Changing an antibody Fv against a KTSC domain-containing protein

The target was a KTSC domain-containing protein from Sphingomonadales: MEPYRDWDNDSGVRAFEISEGQIDIQFKTGAVYRYTSSSVGSINFNQLVDLARAGEGLNSFINRVVRKLYSARLR

The starting Fv (each chain numbered sequentially; H: marks heavy, L: light, and target residues have no prefix): VH: QVKLVESGGGVVQPGRSLRLSCEASGFTDNGNAAHWVRQAPGKGLEWVAVIINDGSQIYYADSVKGRFTISRDNSKNTVFMQMDSLRAEDTAVYYCHRRRKIRGEIFSYWGQGTLVTVSS VL: DIQMTQSPSTLSASVGDRVTITCRASQSVSIFLAWYQQKAGKAPKLLIYKASNLASGVPSRFSGSGSETDFTLTISSLQPDDVATYYCQQYYSPSHTFGQGTKVEIK

Structure prediction before any mutation:
Amino acid sequence: MEPYRDWDNDSGVRAFEISEGQIDIQFKTGAVYRYTSSSVGSINFNQLVDLARAGEGLNSFINRVVRKLYSARLR
Amino acid sequence: QVKLVESGGGVVQPGRSLRLSCEASGFTDNGNAAHWVRQAPGKGLEWVAVIINDGSQIYYADSVKGRFTISRDNSKNTVFMQMDSLRAEDTAVYYCHRRRKIRGEIFSYWGQGTLVTVSS
Amino acid sequence: DIQMTQSPSTLSASVGDRVTITCRASQSVSIFLAWYQQKAGKAPKLLIYKASNLASGVPSRFSGSGSETDFTLTISSLQPDDVATYYCQQYYSPSHTFGQGTKVEIK
Repeated sequence: MEPYRDWDNDSGVRAFEISEGQIDIQFKTGAVYRYTSSSVGSINFNQLVDLARAGEGLNSFINRVVRKLYSARLR
Repeated sequence: QVKLVESGGGVVQPGRSLRLSCEASGFTDNGNAAHWVRQAPGKGLEWVAVIINDGSQIYYADSVKGRFTISRDNSKNTVFMQMDSLRAEDTAVYYCHRRRKIRGEIFSYWGQGTLVTVSS
Repeated sequence: DIQMTQSPSTLSASVGDRVTITCRASQSVSIFLAWYQQKAGKAPKLLIYKASNLASGVPSRFSGSGSETDFTLTISSLQPDDVATYYCQQYYSPSHTFGQGTKVEIK
């Protein structure tokens, strides 16, 4: 996984892995969730990818917009 | 009340080294990412380097990779930039820059800058 | 590195005029675009972050818009205090590149 940069040092996200139509997000608790374009919709999926790559706002967006819309809990 | 103060600039010959420091005061919470930004005389702003709060992630502009090293000592609230193999094109005012998020608002802090002149 | 191209390079306008500065990224930067103001001999000052969010203490005559590759800074009514050079900066990629700058002058 690629480390989440967390420029503001205020996020519960540790790392992420982007692949086609899929993003896996690891939290500092150790939990890992999979989000897909089909599980969250293409607009929300593109936003997840943008925020992950930018290193800010990802955890807040997950909690506010896509909470419980993960396709799988991997850990 | 956050204040950033750069130091360590000066005049040096090509191929020599300088070490810049940026001391911060007035922080009341966890540290954040710190940046170096430079501006050659009469030219625009050029981003140089960034280090995240715990030092585990560091990025450089292509123009300085392999020559410059950013580091930090959080016990002294100070960010450093070791500049080796200096070239004439490194002549610039060097600013340190930090951004803080406080209750959802973004605050941007810059030092006064320190001048580095590389000439024979 | 993502290249940021500003236009115009220099802009001359009268007090009270609406001023528009554009910034184009060589690839998408989402909304992670900031605008800075720099007056001669001084450090830059943040005006806009996340493309459209006004920074604290910045006059409301400043606004930003755009996303992805095309961004605009607008000054609704130019004031003498707004004479400065303006820079866009993307911070989507780790290499936080600046545009070349736009110098704004009063006629």

All structures and binding outcomes here were computed predictions, and none was checked by experiment.

1. The first variant was H:Y59F/L:F32Y/L:K50P. H:Y59 lay against R5 and W7, L:F32 touched L51, A54 and E56, and L:K50 formed a salt bridge with E56. With these changes, affinity was predicted to fall sharply, and the start remained the working design. No reliable binding arrangement emerged. Proline may have distorted CDR-L2, or the added hydroxyl may have crowded the target, but the changes could not be separated.

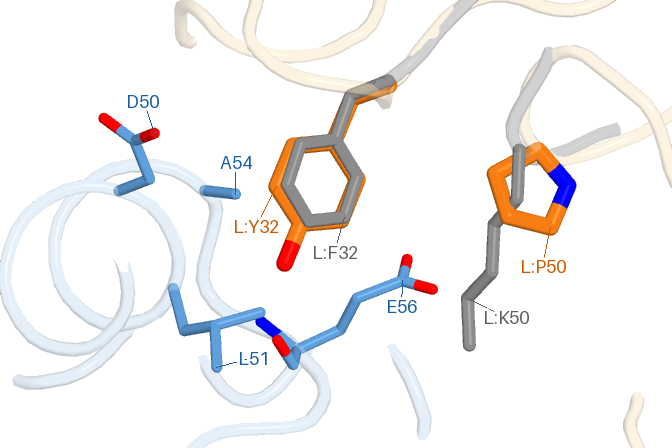
L:F32Y/L:K50P overlaid on the earlier pose near D50, L51, A54 and E56, with old side chains gray, new ones orange and target residues blue. The close-ups each come from a single predicted structure, whose polar contacts are dashed; the text counts only contacts that most of the models share.

2. Next came H:D29R/L:Y92F/L:S93D. Only L:Y92 had lasting contacts, hydrogen bonding to D50 and resting against D50, R53 and A54. For this binder, the set helped predicted binding and became the working design. L:F92 kept the packing without the hydrogen bond, the other new residues stayed clear of the target, and L:K50 lost its salt bridge. These contacts did not explain the gain.

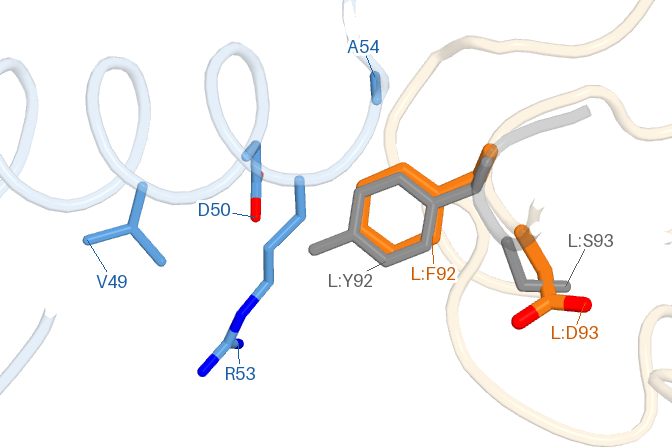
L:Y92F/L:S93D beside V49, D50, R53 and A54.

3. H:I52F/H:N53T/H:Y59W altered CDR-H2, where H:I52 touched W7, H:N53 hydrogen bonded to N9, and H:Y59 contacted R5 and W7, now with a hydrogen bond to R5. Applied to the working design, it yielded a much looser predicted binder and was dropped. The complex could not be modelled with confidence. Larger rings at both H:52 and H:59 may have overfilled the space around W7.

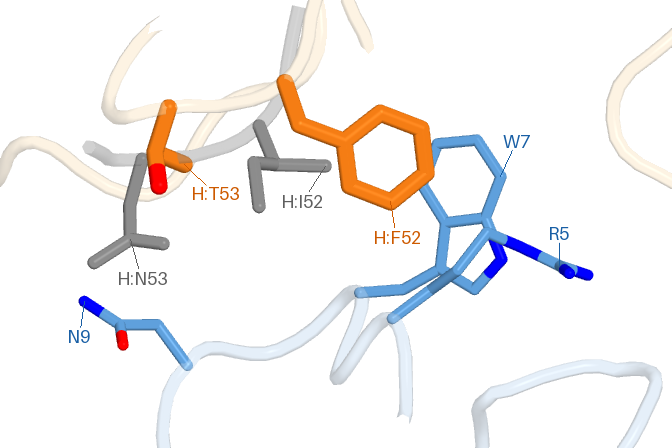
H:I52F/H:N53T with R5, W7 and N9.

4. In H:R29L/H:A33V/H:Y59F, H:R29 had been free of the target, H:A33 had touched W7 and shared a backbone hydrogen bond with it, and H:Y59 had engaged R5 and W7. The modelled complex was likely looser than with the working design, which stayed. H:V33 still touched W7 but lost the backbone bond, H:F59 kept only packing against R5, and L:P94 lost W7. A poorer seat for that tryptophan plausibly outweighed the return of the L:K50 salt bridge.

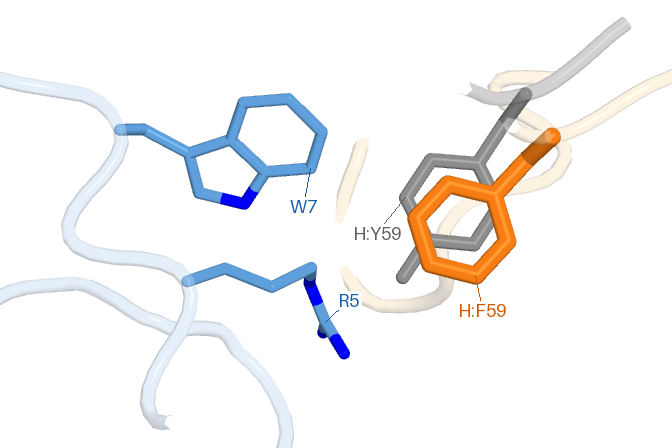
H:Y59F next to R5 and W7.

5. H:V50F/H:Q57E/H:Y59T replaced residues touching W7 (H:V50), R5 (H:Q57) or both (H:Y59). These changes in the binder greatly weakened predicted binding and were discarded. No trustworthy pose was available to inspect. Phenylalanine may have intruded on W7 while threonine removed a broad supporting ring, though neither was tested alone.

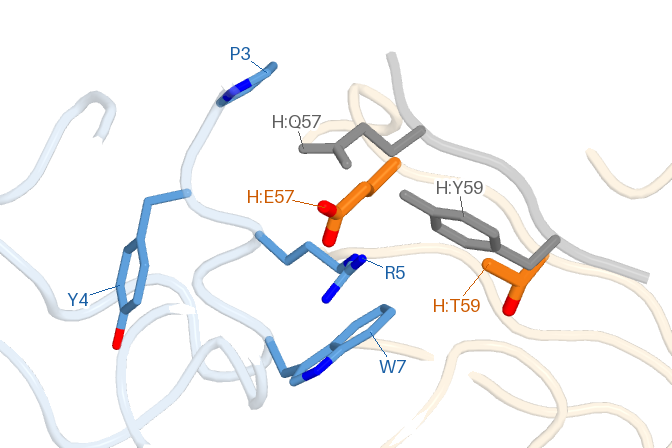
H:Q57E/H:Y59T overlaid on the earlier pose, with P3, Y4, R5 and W7.

6. L:P94I changed a CDR-L3 proline that sat against R5 and W7. Within the binder, this change decreased computed affinity and was not kept. Isoleucine retained R5 but lost W7, although H:Q57 reached P3 and L:K50 regained its bridge to E56. Proline's compact ring and constrained backbone probably fitted beside the tryptophan better than a branched chain did.

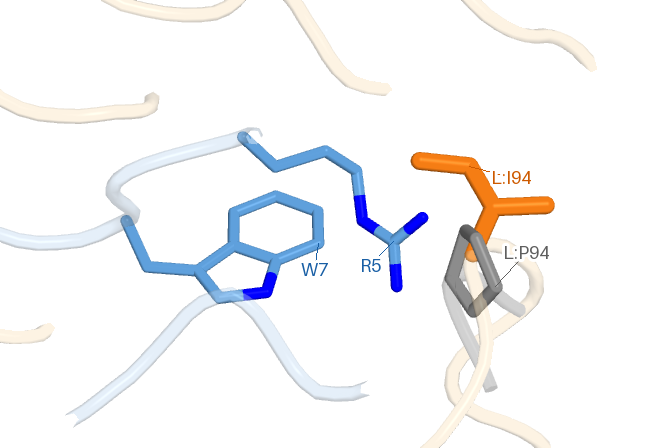
L:P94I alongside R5 and W7.

7. H:V50G removed a side chain that pressed against W7. With the binder carrying it, affinity was expected to fall, so valine stayed. Glycine made no lasting contact. H:H35 now met W7, but the H:A33 backbone bond and the L:P94 contact with W7 disappeared. The valine seemed to hold the indole ring where its other partners could reach it.

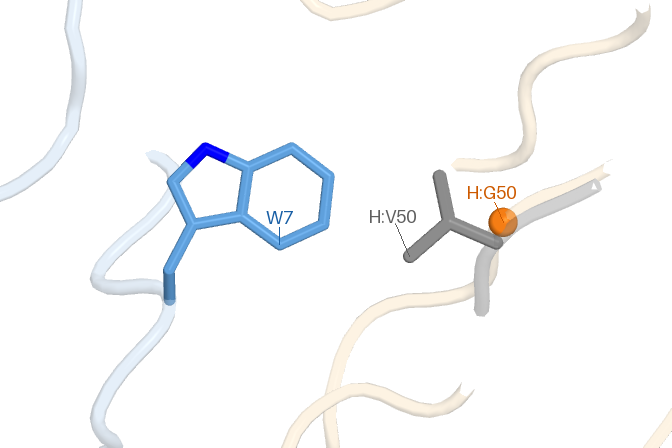
H:V50G and the target's W7.

8. H:G31D/H:I52R/L:S30N involved both chains. H:G31 had a backbone hydrogen bond to N9, H:I52 touched W7, and L:S30 hydrogen bonded to D50. For this binder, the combination helped predicted binding and was carried forward. H:R52 lay along R5 and W7, hydrogen bonded to the backbone of R5 and D6, and formed a salt bridge with D6. L:N30 bonded to both Q47 and D50, while H:D31 only grazed D8 and N9. The new polar contacts probably outweighed the loss of hydrogen bonds from H:G31, H:A33 and H:N53 and of L:P94's contact with W7, but the variant did not isolate any one change.

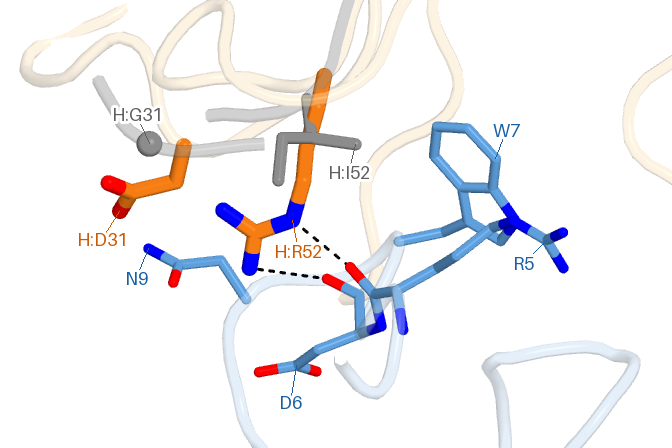
H:I52R/H:G31D with R5, D6, W7 and N9.

9. H:Q57F replaced a glutamine whose only partner was R5. Applied to the working design, it yielded a tighter predicted binder and was adopted. Phenylalanine spread across P3, R5 and W7, while H:Y59 gave up its hydrogen bond to R5. An aromatic face suits proline, arginine and tryptophan alike, so wider packing was the likely benefit.

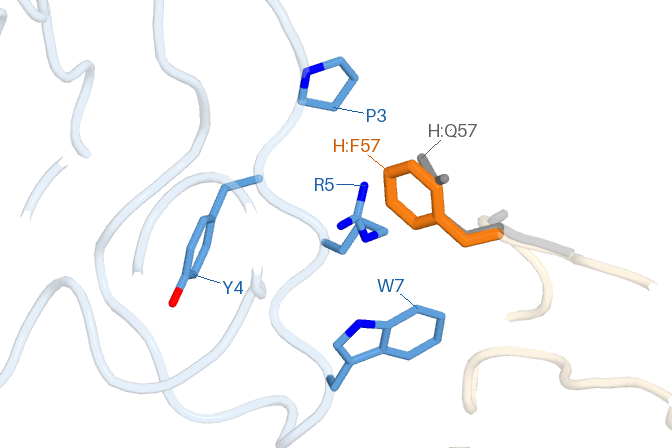
H:Q57F beside P3, Y4, R5 and W7.

10. In H:N32P/H:A33L/L:P94A, the old residues touched D8 (H:N32), W7 (H:A33), and R5 and W7 (L:P94, which had regained W7). The predicted complex was likely far looser than with the working design, and the variant was set aside. H:P32 and H:L33 kept their partners, but L:A94 hardly reached either of its own. H:R52 lost its bridge to D6, although contacts with N9 grew. More bulk on one side of W7 and less on the other may have shifted the target loop.

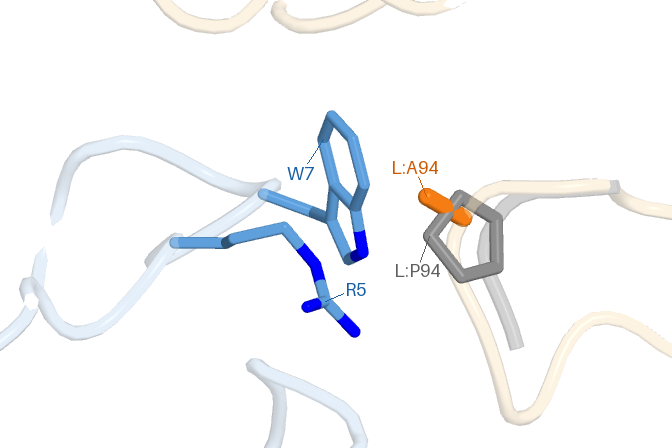
L:P94A near R5 and W7.

11. H:F57L exchanged the ring covering P3, R5 and W7 for an aliphatic chain. This change in the binder weakened modelled binding, and phenylalanine was retained. Leucine held R5 and W7 but missed P3. H:Y59 recovered its hydrogen bond to R5, yet H:R52 lost its bonds to D6 and H:R99 its bridge to E56. Since glutamine and leucine both fared worse here, the ring's shape and reach probably mattered beyond hydrophobicity.

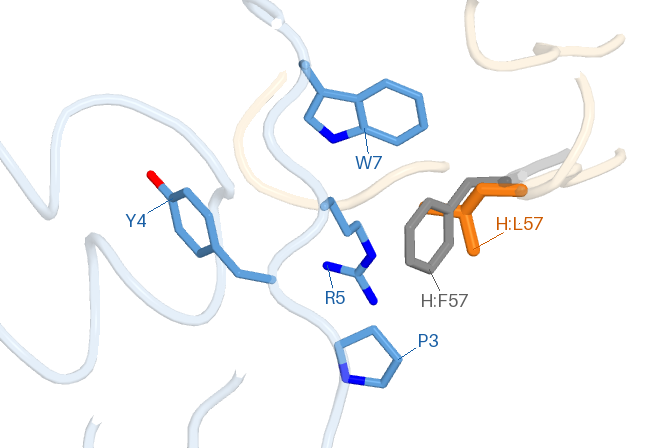
H:F57L with P3, Y4, R5 and W7.

12. H:N53D put a charge on a residue resting against N9. Within the binder, the change decreased predicted affinity and was rejected. Aspartate actually gained a hydrogen bond to N9, so the contacts alone did not account for the result. One possibility was that a carboxylate was unwelcome near a loop already carrying D6, D8 and D10.

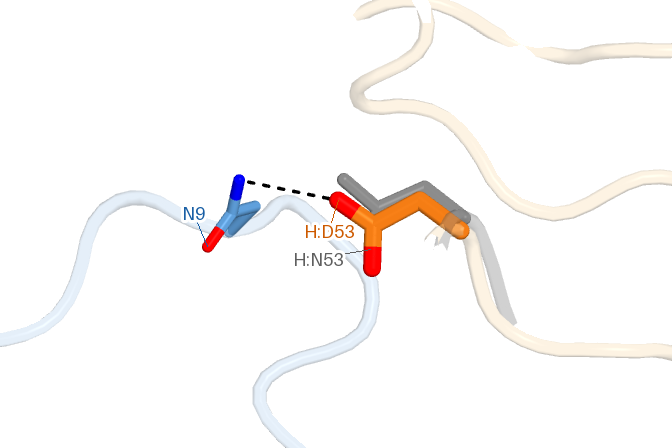
H:N53D next to N9.

13. H:R52S shortened the arginine that bonded to the R5 and D6 backbone, paired with D6, touched W7 and by now also hydrogen bonded to N9. With serine in its place, affinity was expected to fall, and the working design kept arginine. Only the W7 contact survived. This single change supported the idea that arginine's length, charge and hydrogen bond donors suited the acidic loop.

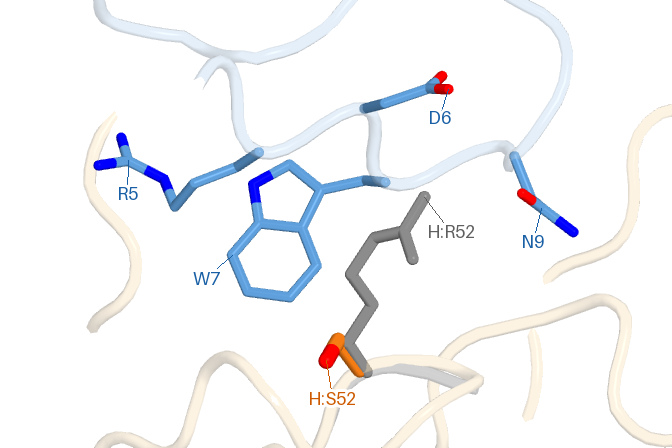
H:R52S with R5, D6, W7 and N9.

14. L:N30Q added one methylene to the amide that hydrogen bonded to Q47 and D50. For this binder, it severely hindered predicted binding and was not retained. The model gave no dependable placement on the target, leaving the cause uncertain. Serine and asparagine had both fitted here, which suggested that glutamine was too long for the gap beside the helix.

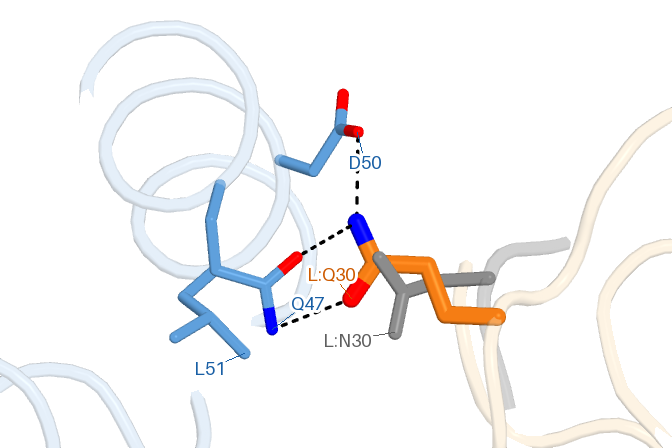
L:N30Q near Q47, D50 and L51.

15. H:R99D/L:N30D/L:F92Y changed the arginine bridging D8 and E56, the asparagine bonded to Q47 and D50, and the phenylalanine against D50 and A54. Applied together, the changes yielded a far looser predicted binder and were dropped. No convincing complex formed in the model. Both new aspartates would have faced acidic residues, making repulsion a reasonable guess, whereas tyrosine at L:92 had been accommodated in the starting design.

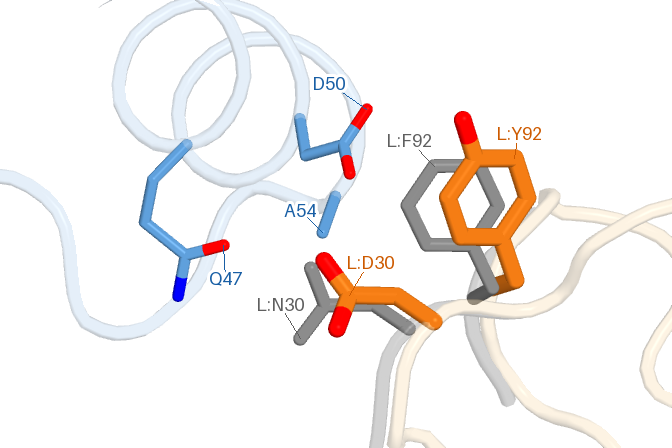
L:F92Y/L:N30D overlaid on the earlier pose, with Q47, D50 and A54.

16. H:R99Y replaced that same CDR-H3 arginine and its salt bridges to D8 and E56 with a neutral aromatic. The modelled complex was likely looser than with the working design, so arginine stayed. Tyrosine found no stable partner. The position apparently needed a positive charge between the carboxylates, for which bulk was no substitute.

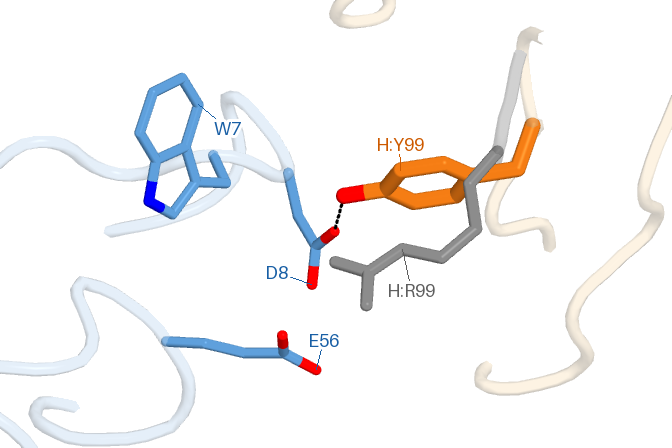
H:R99Y with W7, D8 and E56.

The best design was variant 9, which carried H:D29R/H:G31D/H:I52R/H:Q57F/L:S30N/L:Y92F/L:S93D and was predicted to bind far better than the start, with a confidently modelled interface: VH: QVKLVESGGGVVQPGRSLRLSCEASGFTRNDNAAHWVRQAPGKGLEWVAVIRNDGSFIYYADSVKGRFTISRDNSKNTVFMQMDSLRAEDTAVYYCHRRRKIRGEIFSYWGQGTLVTVSS VL: DIQMTQSPSTLSASVGDRVTITCRASQSVNIFLAWYQQKAGKAPKLLIYKASNLASGVPSRFSGSGSETDFTLTISSLQPDDVATYYCQQYFDPSHTFGQGTKVEIK

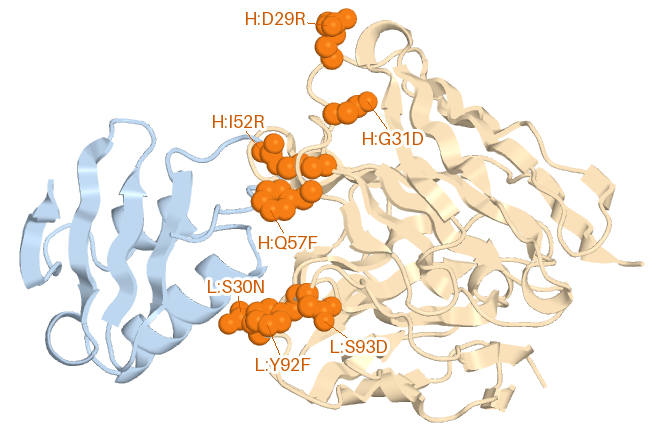
The whole final complex, with the target pale blue, the binder pale orange and side chains that differ from the start as orange spheres.

Overall, the predictions favored a close-fitting enclosure for W7 and its neighbor R5: small H:A33, medium H:V50, compact L:P94 and aromatic H:Y59, with an aromatic at H:57 extending to P3. They favored long, positive side chains facing the target's acids, namely H:R52 at D6 and H:R99 at D8 and E56. H:K101 also paired with D8 and D10, though it was never varied. Short neutral amides suited H:53 at N9 and L:30 at Q47 and D50, while L:F32 and L:F92 covered the helical patch around A54.

The models argued against resizing the residues around W7, lengthening L:N30, removing either interface arginine, or placing an acid at H:53. Acids at H:99 and L:30 also looked unfavorable, though they were only tried together. An extra hydrogen bond was no guarantee of better predicted binding, and the single changes favored close packing and matched charges.